User: The target is a CdiI immunity protein domain-containing protein: MKNELKNKILQNRDDSIEDTFCYSLFEKGFFYSNLIELMLENVEKYIYLAKNDIDIKDFLIWICQCVDQCFISHHDIDDYYIIKNYSSEIESKWINDWKKKLQSLI

The starting design is a 73-residue minibinder: PTLDDFFAVMANNFPHHRSALRKLKKDPSWAALVQGAYELWARGDEAAGIRAMRRVISAFFGEVRAREERELQ

This is the structural model for those sequences.
């Protein structure tokens, strides 16, 4: 149960696992709200069980930085990367909700 | 720190640009700009190195776009 949660969260770092939030965003250019919400739920459950896990803390720092970079790239006219389902509502919710929740758990 | 170490850090910071980073690592026409970003990073100014490499990635995409336009003519 606890190890399954950690493994599910950290699959996001593995670019060969295609059903993760990170794979969809980084490799396909799709920001799926349901996938980040599920990932957040799993992180919250795991941290309740294991408050000081360095692997999860490092993951939280990493994902916040990388998702920020995706939005920067999307808005850069010289960058080839786009978020194909971009909306200002998705970005606003990332900045004001999802990222803040992730940062609070670091 | 080595150039391989630098590219590992860049791939970790820019996972959405892994293909571009692989091409930049191998292409001598980009070596001077890559070297400049690496030197900032290796001196301990990691943020400046990351920002510099982001500019190299953007310039790389600009050249790819320009080449594609020439080939359509």
């Amino acid at each position: 149960m606890k190890n399954e949660l950690k493994n599910k969260i950290l699959q996001n770092r593995d670019d060969s696992i295609e059903d993760t939030f990170c794979y969809s965003l980084f490799e396909k250019g799709f920001f799926y709200s349901n996938l980040i919400e599920l990932m957040l739920e799993n992180v919250e459950k795991y941290i309740y069980l294991a408050k000081n896990d360095i692997d999860i803390k490092d993951f939280l720092i990493w994902i916040c930085q990388c998702v920020d970079q995706c939005f920067i790239s999307h808005h850069d006219i010289d960058d080839y990367y786009i978020i194909k389902n971009y909306s200002s509502e998705i970005e606003s919710k990332w900045i004001n909700d999802w990222k803040k929740k992730l940062q609070s758990l670091i | 720190p080595t150039l391989d170490d630098f590219f590992a850090v860049m791939a970790n910071n820019f996972p959405h640009h892994r293909s571009a980073l692989r091409k930049l690592k191998k292409d001598p026409s980009w070596a001077a700009l890559v070297q400049g970003a690496y030197e900032l990073w290796a001196r301990g100014d990691e943020a400046a190195g990351i920002r510099a490499m982001r500019r190299v990635i953007s310039a790389f995409f600009g050249e790819v776009r320009a080449r594609e336009e020439r080939e359509l003519q």

How does it sit on the target?

Expert: All structures and outcomes here come from comparing computed models, not from measurement. The binder's N12, in helix 1, hydrogen-bonds to target R13 and W62. In helix 2, P15 and H16 lie against target F26 and its surroundings, while R18 pairs with target D15 and E27. Helix 4 runs along the target's acidic loop, from D76 to Y80.

User: Does N to D at position 12, where the asparagine bonds to target R13 and W62, weaken the interaction?

Expert: Yes, it is predicted to. The mutant has no reliable pose, so the cause is uncertain, but the site may want an amide, which donates hydrogen bonds as well as accepting them.

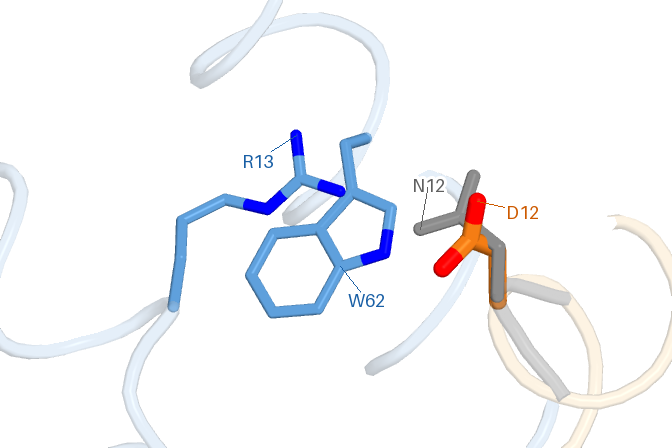
N to D at position 12 on the earlier pose, with the old side chain gray, the new one orange, and target R13 and W62 blue. Here and below, any dashes link polar atoms that lie close in one sampled model; the text follows the consensus of the predictions, so the two can differ.

User: Binder R18 forms salt bridges with target D15 and E27. Does R to I at position 18 improve binding?

Expert: No, predicted binding declines, and the binder's placement becomes uncertain. Isoleucine has no charge to offer those acids, which probably explains the loss.

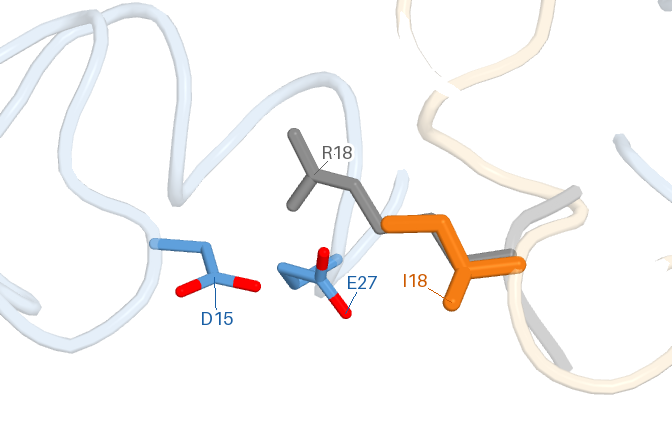
R to I at position 18, overlaid on the earlier pose beside target D15 and E27.

User: Does the mutant with R to L at position 18, replacing the same salt-bridging arginine, lose affinity?

Expert: Yes, modelled affinity falls, with no dependable pose. Leucine presumably shares isoleucine's inability to pair with acids.

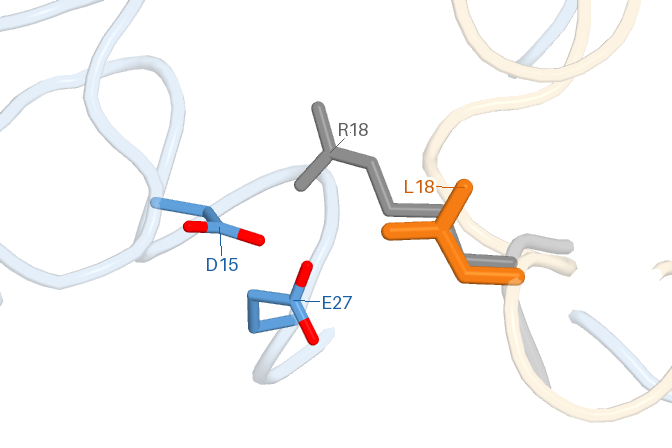
R to L at position 18, overlaid on the earlier pose beside target D15 and E27.

User: Binder H16 nestles among target F26, Q69, C70 and Y81 and hydrogen-bonds to S73. Does H to F at position 16 weaken the interaction?

Expert: Yes, the computed interaction is weaker, and the new contacts are unclear. Phenylalanine keeps a ring but cannot bond to target S73, suggesting that histidine's nitrogens matter.

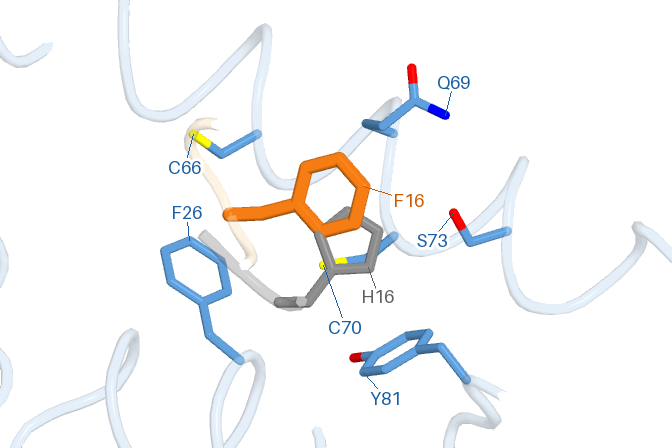
H to F at position 16, with target F26, Q69, C70, S73 and Y81.

User: Binder F61 rests on target D79 and Y80, and binder G62 grazes target D78. Do F to Q at position 61 and G to W at position 62 improve binding?

Expert: Yes, predicted binding improves greatly, making this the best design so far and the base for further swaps. Both new residues lie against target Y80, and the tryptophan hydrogen-bonds to the backbone of target D78. Binder R22 gains a salt bridge to target D15, while binder R54 loses one to D76. The large ring plausibly fills space that glycine leaves empty, but neither swap is tested alone.

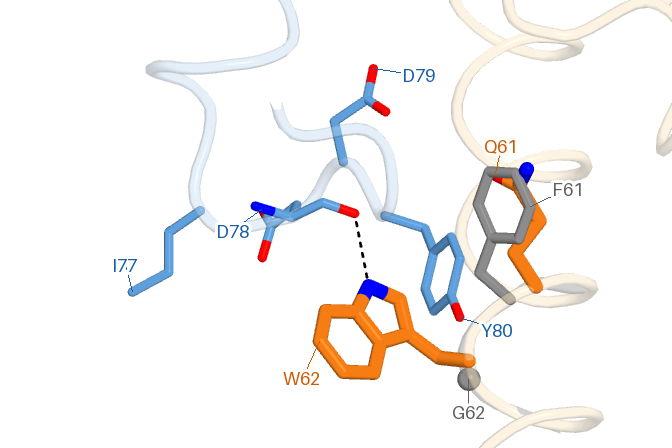
F to Q at position 61 and G to W at position 62 near target I77 to Y80, with the old binder laid onto the new pose.

User: Binder F14 leans on target Q69, and binder R54 pairs with target D79. Do F to S at position 14 and R to L at position 54 cost affinity?

Expert: Yes, computed affinity drops below that of the best design so far. Neither new residue keeps a stable hold on the target, so either could be responsible.

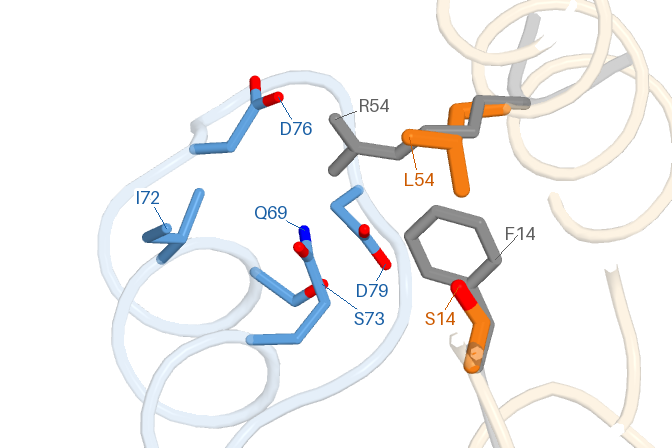
F to S at position 14 and R to L at position 54, with target Q69, I72, S73, D76 and D79.

User: Binder P15 sits against target F26, W62 and C66. Does P to R at position 15 weaken the interaction?

Expert: Yes, the predicted weakening is large. Arginine still touches target F26 and W62 and reaches D15 and the R13 backbone, but the C66 contact goes, as does binder R54's salt bridge. This hydrophobic patch seems to suit compact proline better than a long, charged chain.

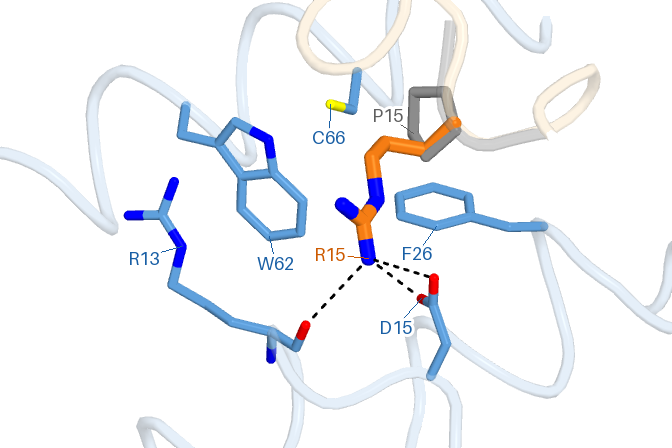
P to R at position 15, with target R13, D15, F26, W62 and C66.

User: Does N to I at position 12, replacing the partner of target R13 and W62, improve binding?

Expert: No, modelled binding declines sharply, and no trustworthy pose emerges. Isoleucine's side chain cannot hydrogen-bond, a likely reason.

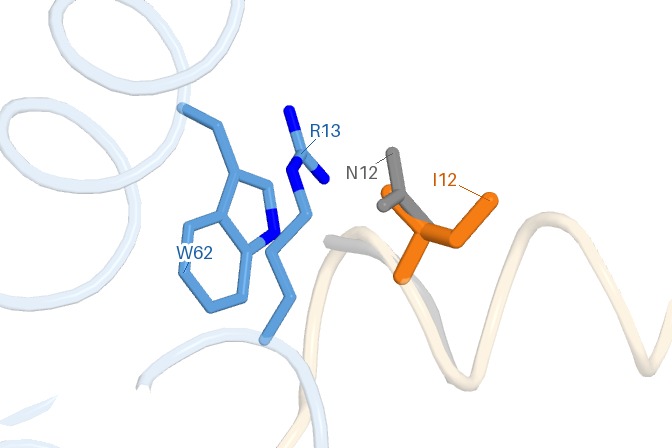
N to I at position 12, with target R13 and W62.

User: Binder N12 bonds to target R13 and W62, and binder Q61 touches target Y80. Does the mutant with N to S at position 12 and Q to F at position 61 lose affinity?

Expert: Yes, it is expected to. Serine keeps only the backbone hydrogen bond with target W62. Phenylalanine covers target D79 and Y80, but the binder's W62 loses its contact with Y80. Serine may be too short, or the rings may compete; the paired swaps leave this open.

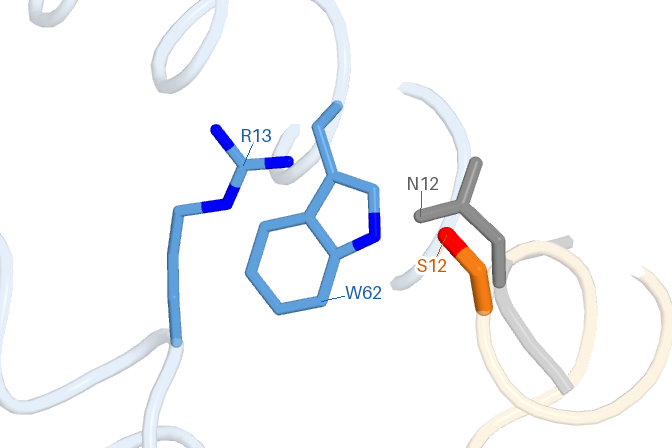
N to S at position 12, with target R13 and W62.

User: Binder P15 and H16 share target F26, and the histidine bonds to target S73. Do P to K at position 15 and H to R at position 16 weaken the interaction?

Expert: Yes, severely, in the prediction. The binder shifts: arginine takes proline's place on target F26, W62 and C66, lysine only brushes the surface, and binder N12 loses its hydrogen bonds. The two long chains probably cannot fit the original arrangement.

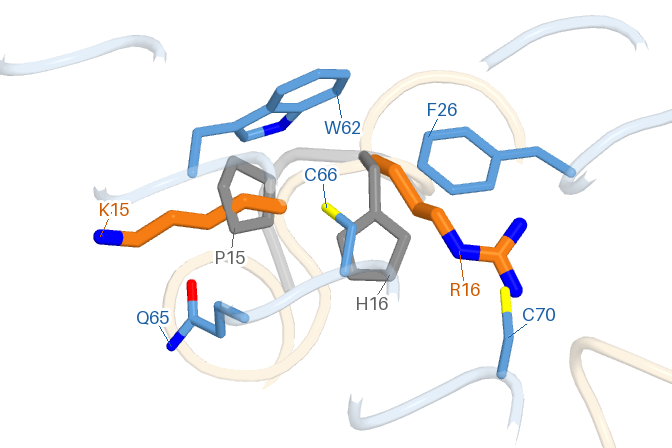
P to K at position 15 and H to R at position 16 near target F26, W62 and C66, with the old binder laid onto the new pose.

User: Binder N12 and P15 both contact target W62. Do N to W at position 12 and P to I at position 15 improve binding?

Expert: No, predicted binding is far poorer, with no settled placement. Crowding at position 12 or the loss of proline's rigidity could each contribute.

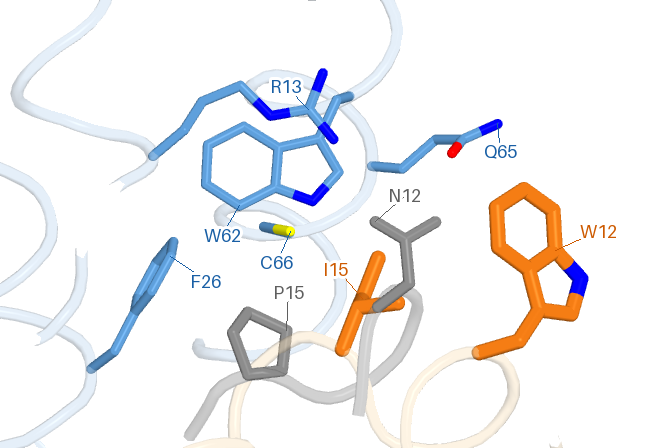
N to W at position 12 and P to I at position 15, with target R13, F26, W62, Q65 and C66.

User: Does N to M at position 12, again facing target R13 and W62, cost affinity?

Expert: Yes, much of the computed affinity is lost, and the pose is unreliable. Even a flexible nonpolar chain fares badly, which points to a need for asparagine's hydrogen bonding.

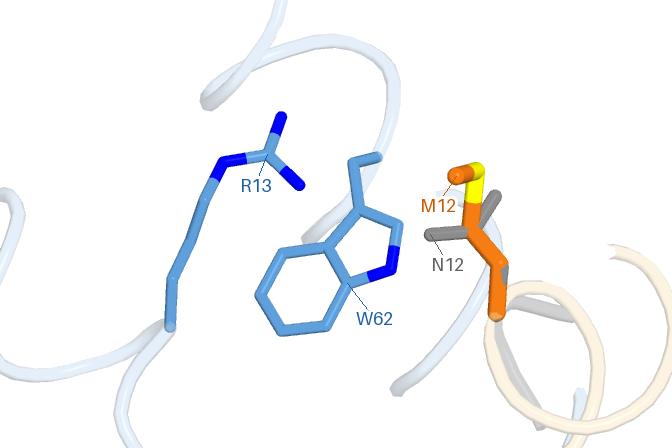
N to M at position 12, with target R13 and W62.

User: Does R to E at position 18, where arginine pairs with target D15 and E27, weaken the interaction?

Expert: Yes, the modelled interaction is much weaker. Glutamate finds no lasting partner, the binder moves, and its N12 loses the bonds to target R13 and W62. Repulsion between like charges is the likely cause.

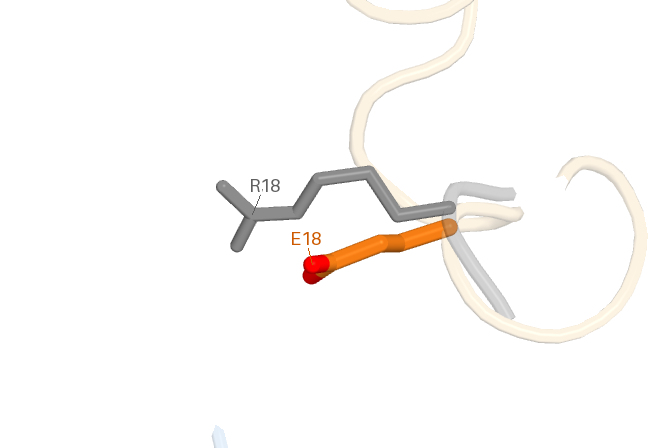
R to E at position 18, with the old binder laid onto the new pose and no target residue near enough to draw.

User: Binder R65 now lies against target Y80. Does R to V at position 65 improve binding?

Expert: Yes, predicted binding improves, and the swap joins the best design so far. Valine touches the same tyrosine, so the contacts do not explain the gain.

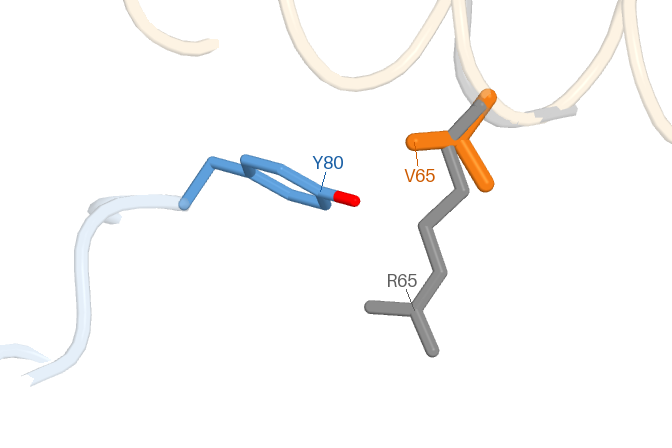
R to V at position 65, with target Y80.

User: Binder R22 forms a salt bridge with target D15. Does the mutant with R to A at position 22 lose affinity?

Expert: Yes, expected affinity falls. Alanine makes no consistent contact, and binder N13 loses its hydrogen bond to target Q65. A second positive charge near target D15 appears useful.

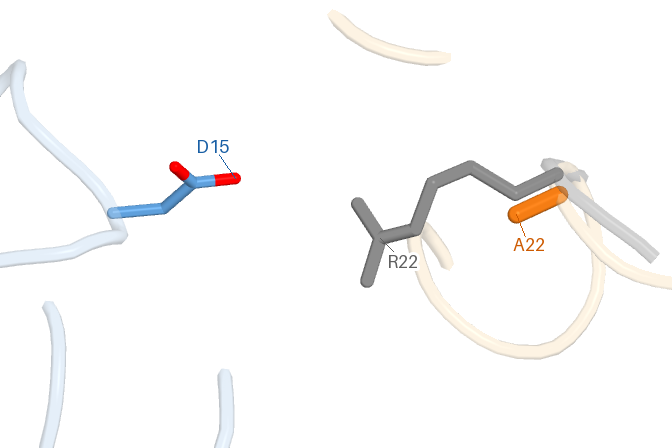
R to A at position 22, with target D15.

User: Does F to K at position 14, in the binder loop resting on target Q69, weaken the interaction?

Expert: Yes, the computed loss is large, and the binder cannot be placed with confidence. The ring may both cover target Q69 and brace the turn into helix 2, jobs ill suited to lysine.

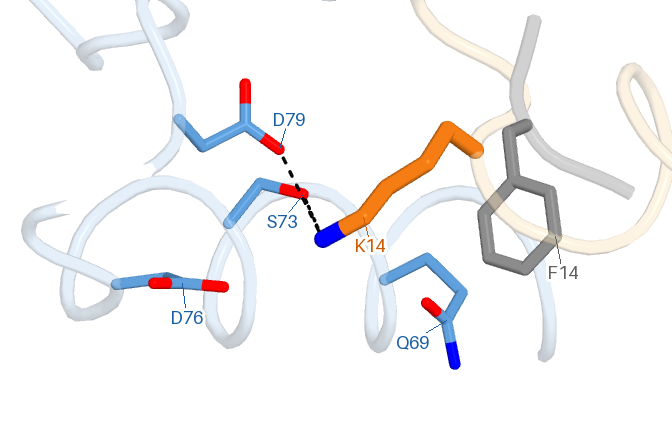
F to K at position 14, with target Q69, S73, D76 and D79.

User: Binder R54 has a salt bridge to target D79. Does R to I at position 54 improve binding?

Expert: Yes, predicted binding improves greatly, and this becomes the best design so far. Isoleucine presses against target D79, and binder H16 and H17 gain hydrogen bonds with target Y80, although binder N12, N13 and W62 each give up a bond. The shorter, branched chain may let the target's loop settle between helices 2 and 4. The earlier leucine here comes with a swap at position 14, so it cannot be compared directly.

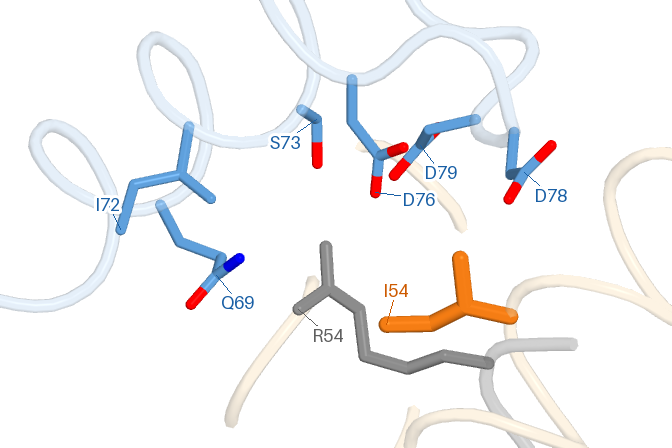
R to I at position 54, with target Q69, I72, S73, D76, D78 and D79.

User: Binder I57 touches target Y80, and binder S58 bonds to the backbone of target D78 and Y80. Do I to L at position 57 and S to L at position 58 cost affinity?

Expert: Yes, modelled affinity drops, so neither is kept. Binder L57 loses steady contact, and L58 meets target D79 without serine's hydrogen bonds. A looser grip around target Y80 is plausible, though either swap could cause it.

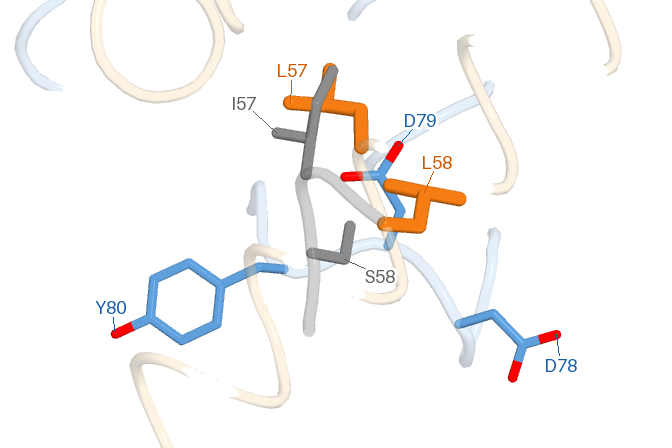
I to L at position 57 and S to L at position 58, with target D78, D79 and Y80.

User: Which design ranks best overall?

Expert: The one combining R to I at position 54, F to Q at position 61, G to W at position 62 and R to V at position 65. It is predicted to bind far better than the start, with a confidently modelled interface.

Its sequence is: PTLDDFFAVMANNFPHHRSALRKLKKDPSWAALVQGAYELWARGDEAAGIRAMIRVISAFQWEVVAREERELQ

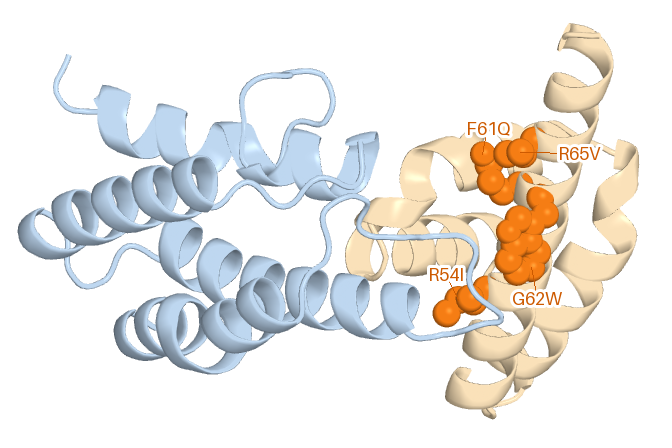
The whole final complex, with the target pale blue, the binder pale orange and the side chains that differ from the start as orange spheres.

User: What does this target want from a binder?

Expert: The predictions favor a closely fitted stretch where helices 1 and 2 meet: asparagine at 12 for target R13 and W62, phenylalanine at 14 over target Q69, proline at 15 on the hydrophobic patch, and histidine at 16 for both packing and a bond to target S73. Arginines at 18 and 22 complement target D15, with the first also reaching E27.

Along helix 4, they favor wrapping target D78 to Y80 with isoleucines at 54 and 57, a small hydrogen-bonding serine at 58, and glutamine and tryptophan together at 61 and 62. Binder R51 and R55 supply salt bridges, yet the acidic loop does not reward positive charge everywhere: branched nonpolar residues outrank arginine at 54 and 65.

They disfavor acidic or nonpolar residues at 12 and 18, long positive chains at 14 to 16, and a purely nonpolar ring at 16.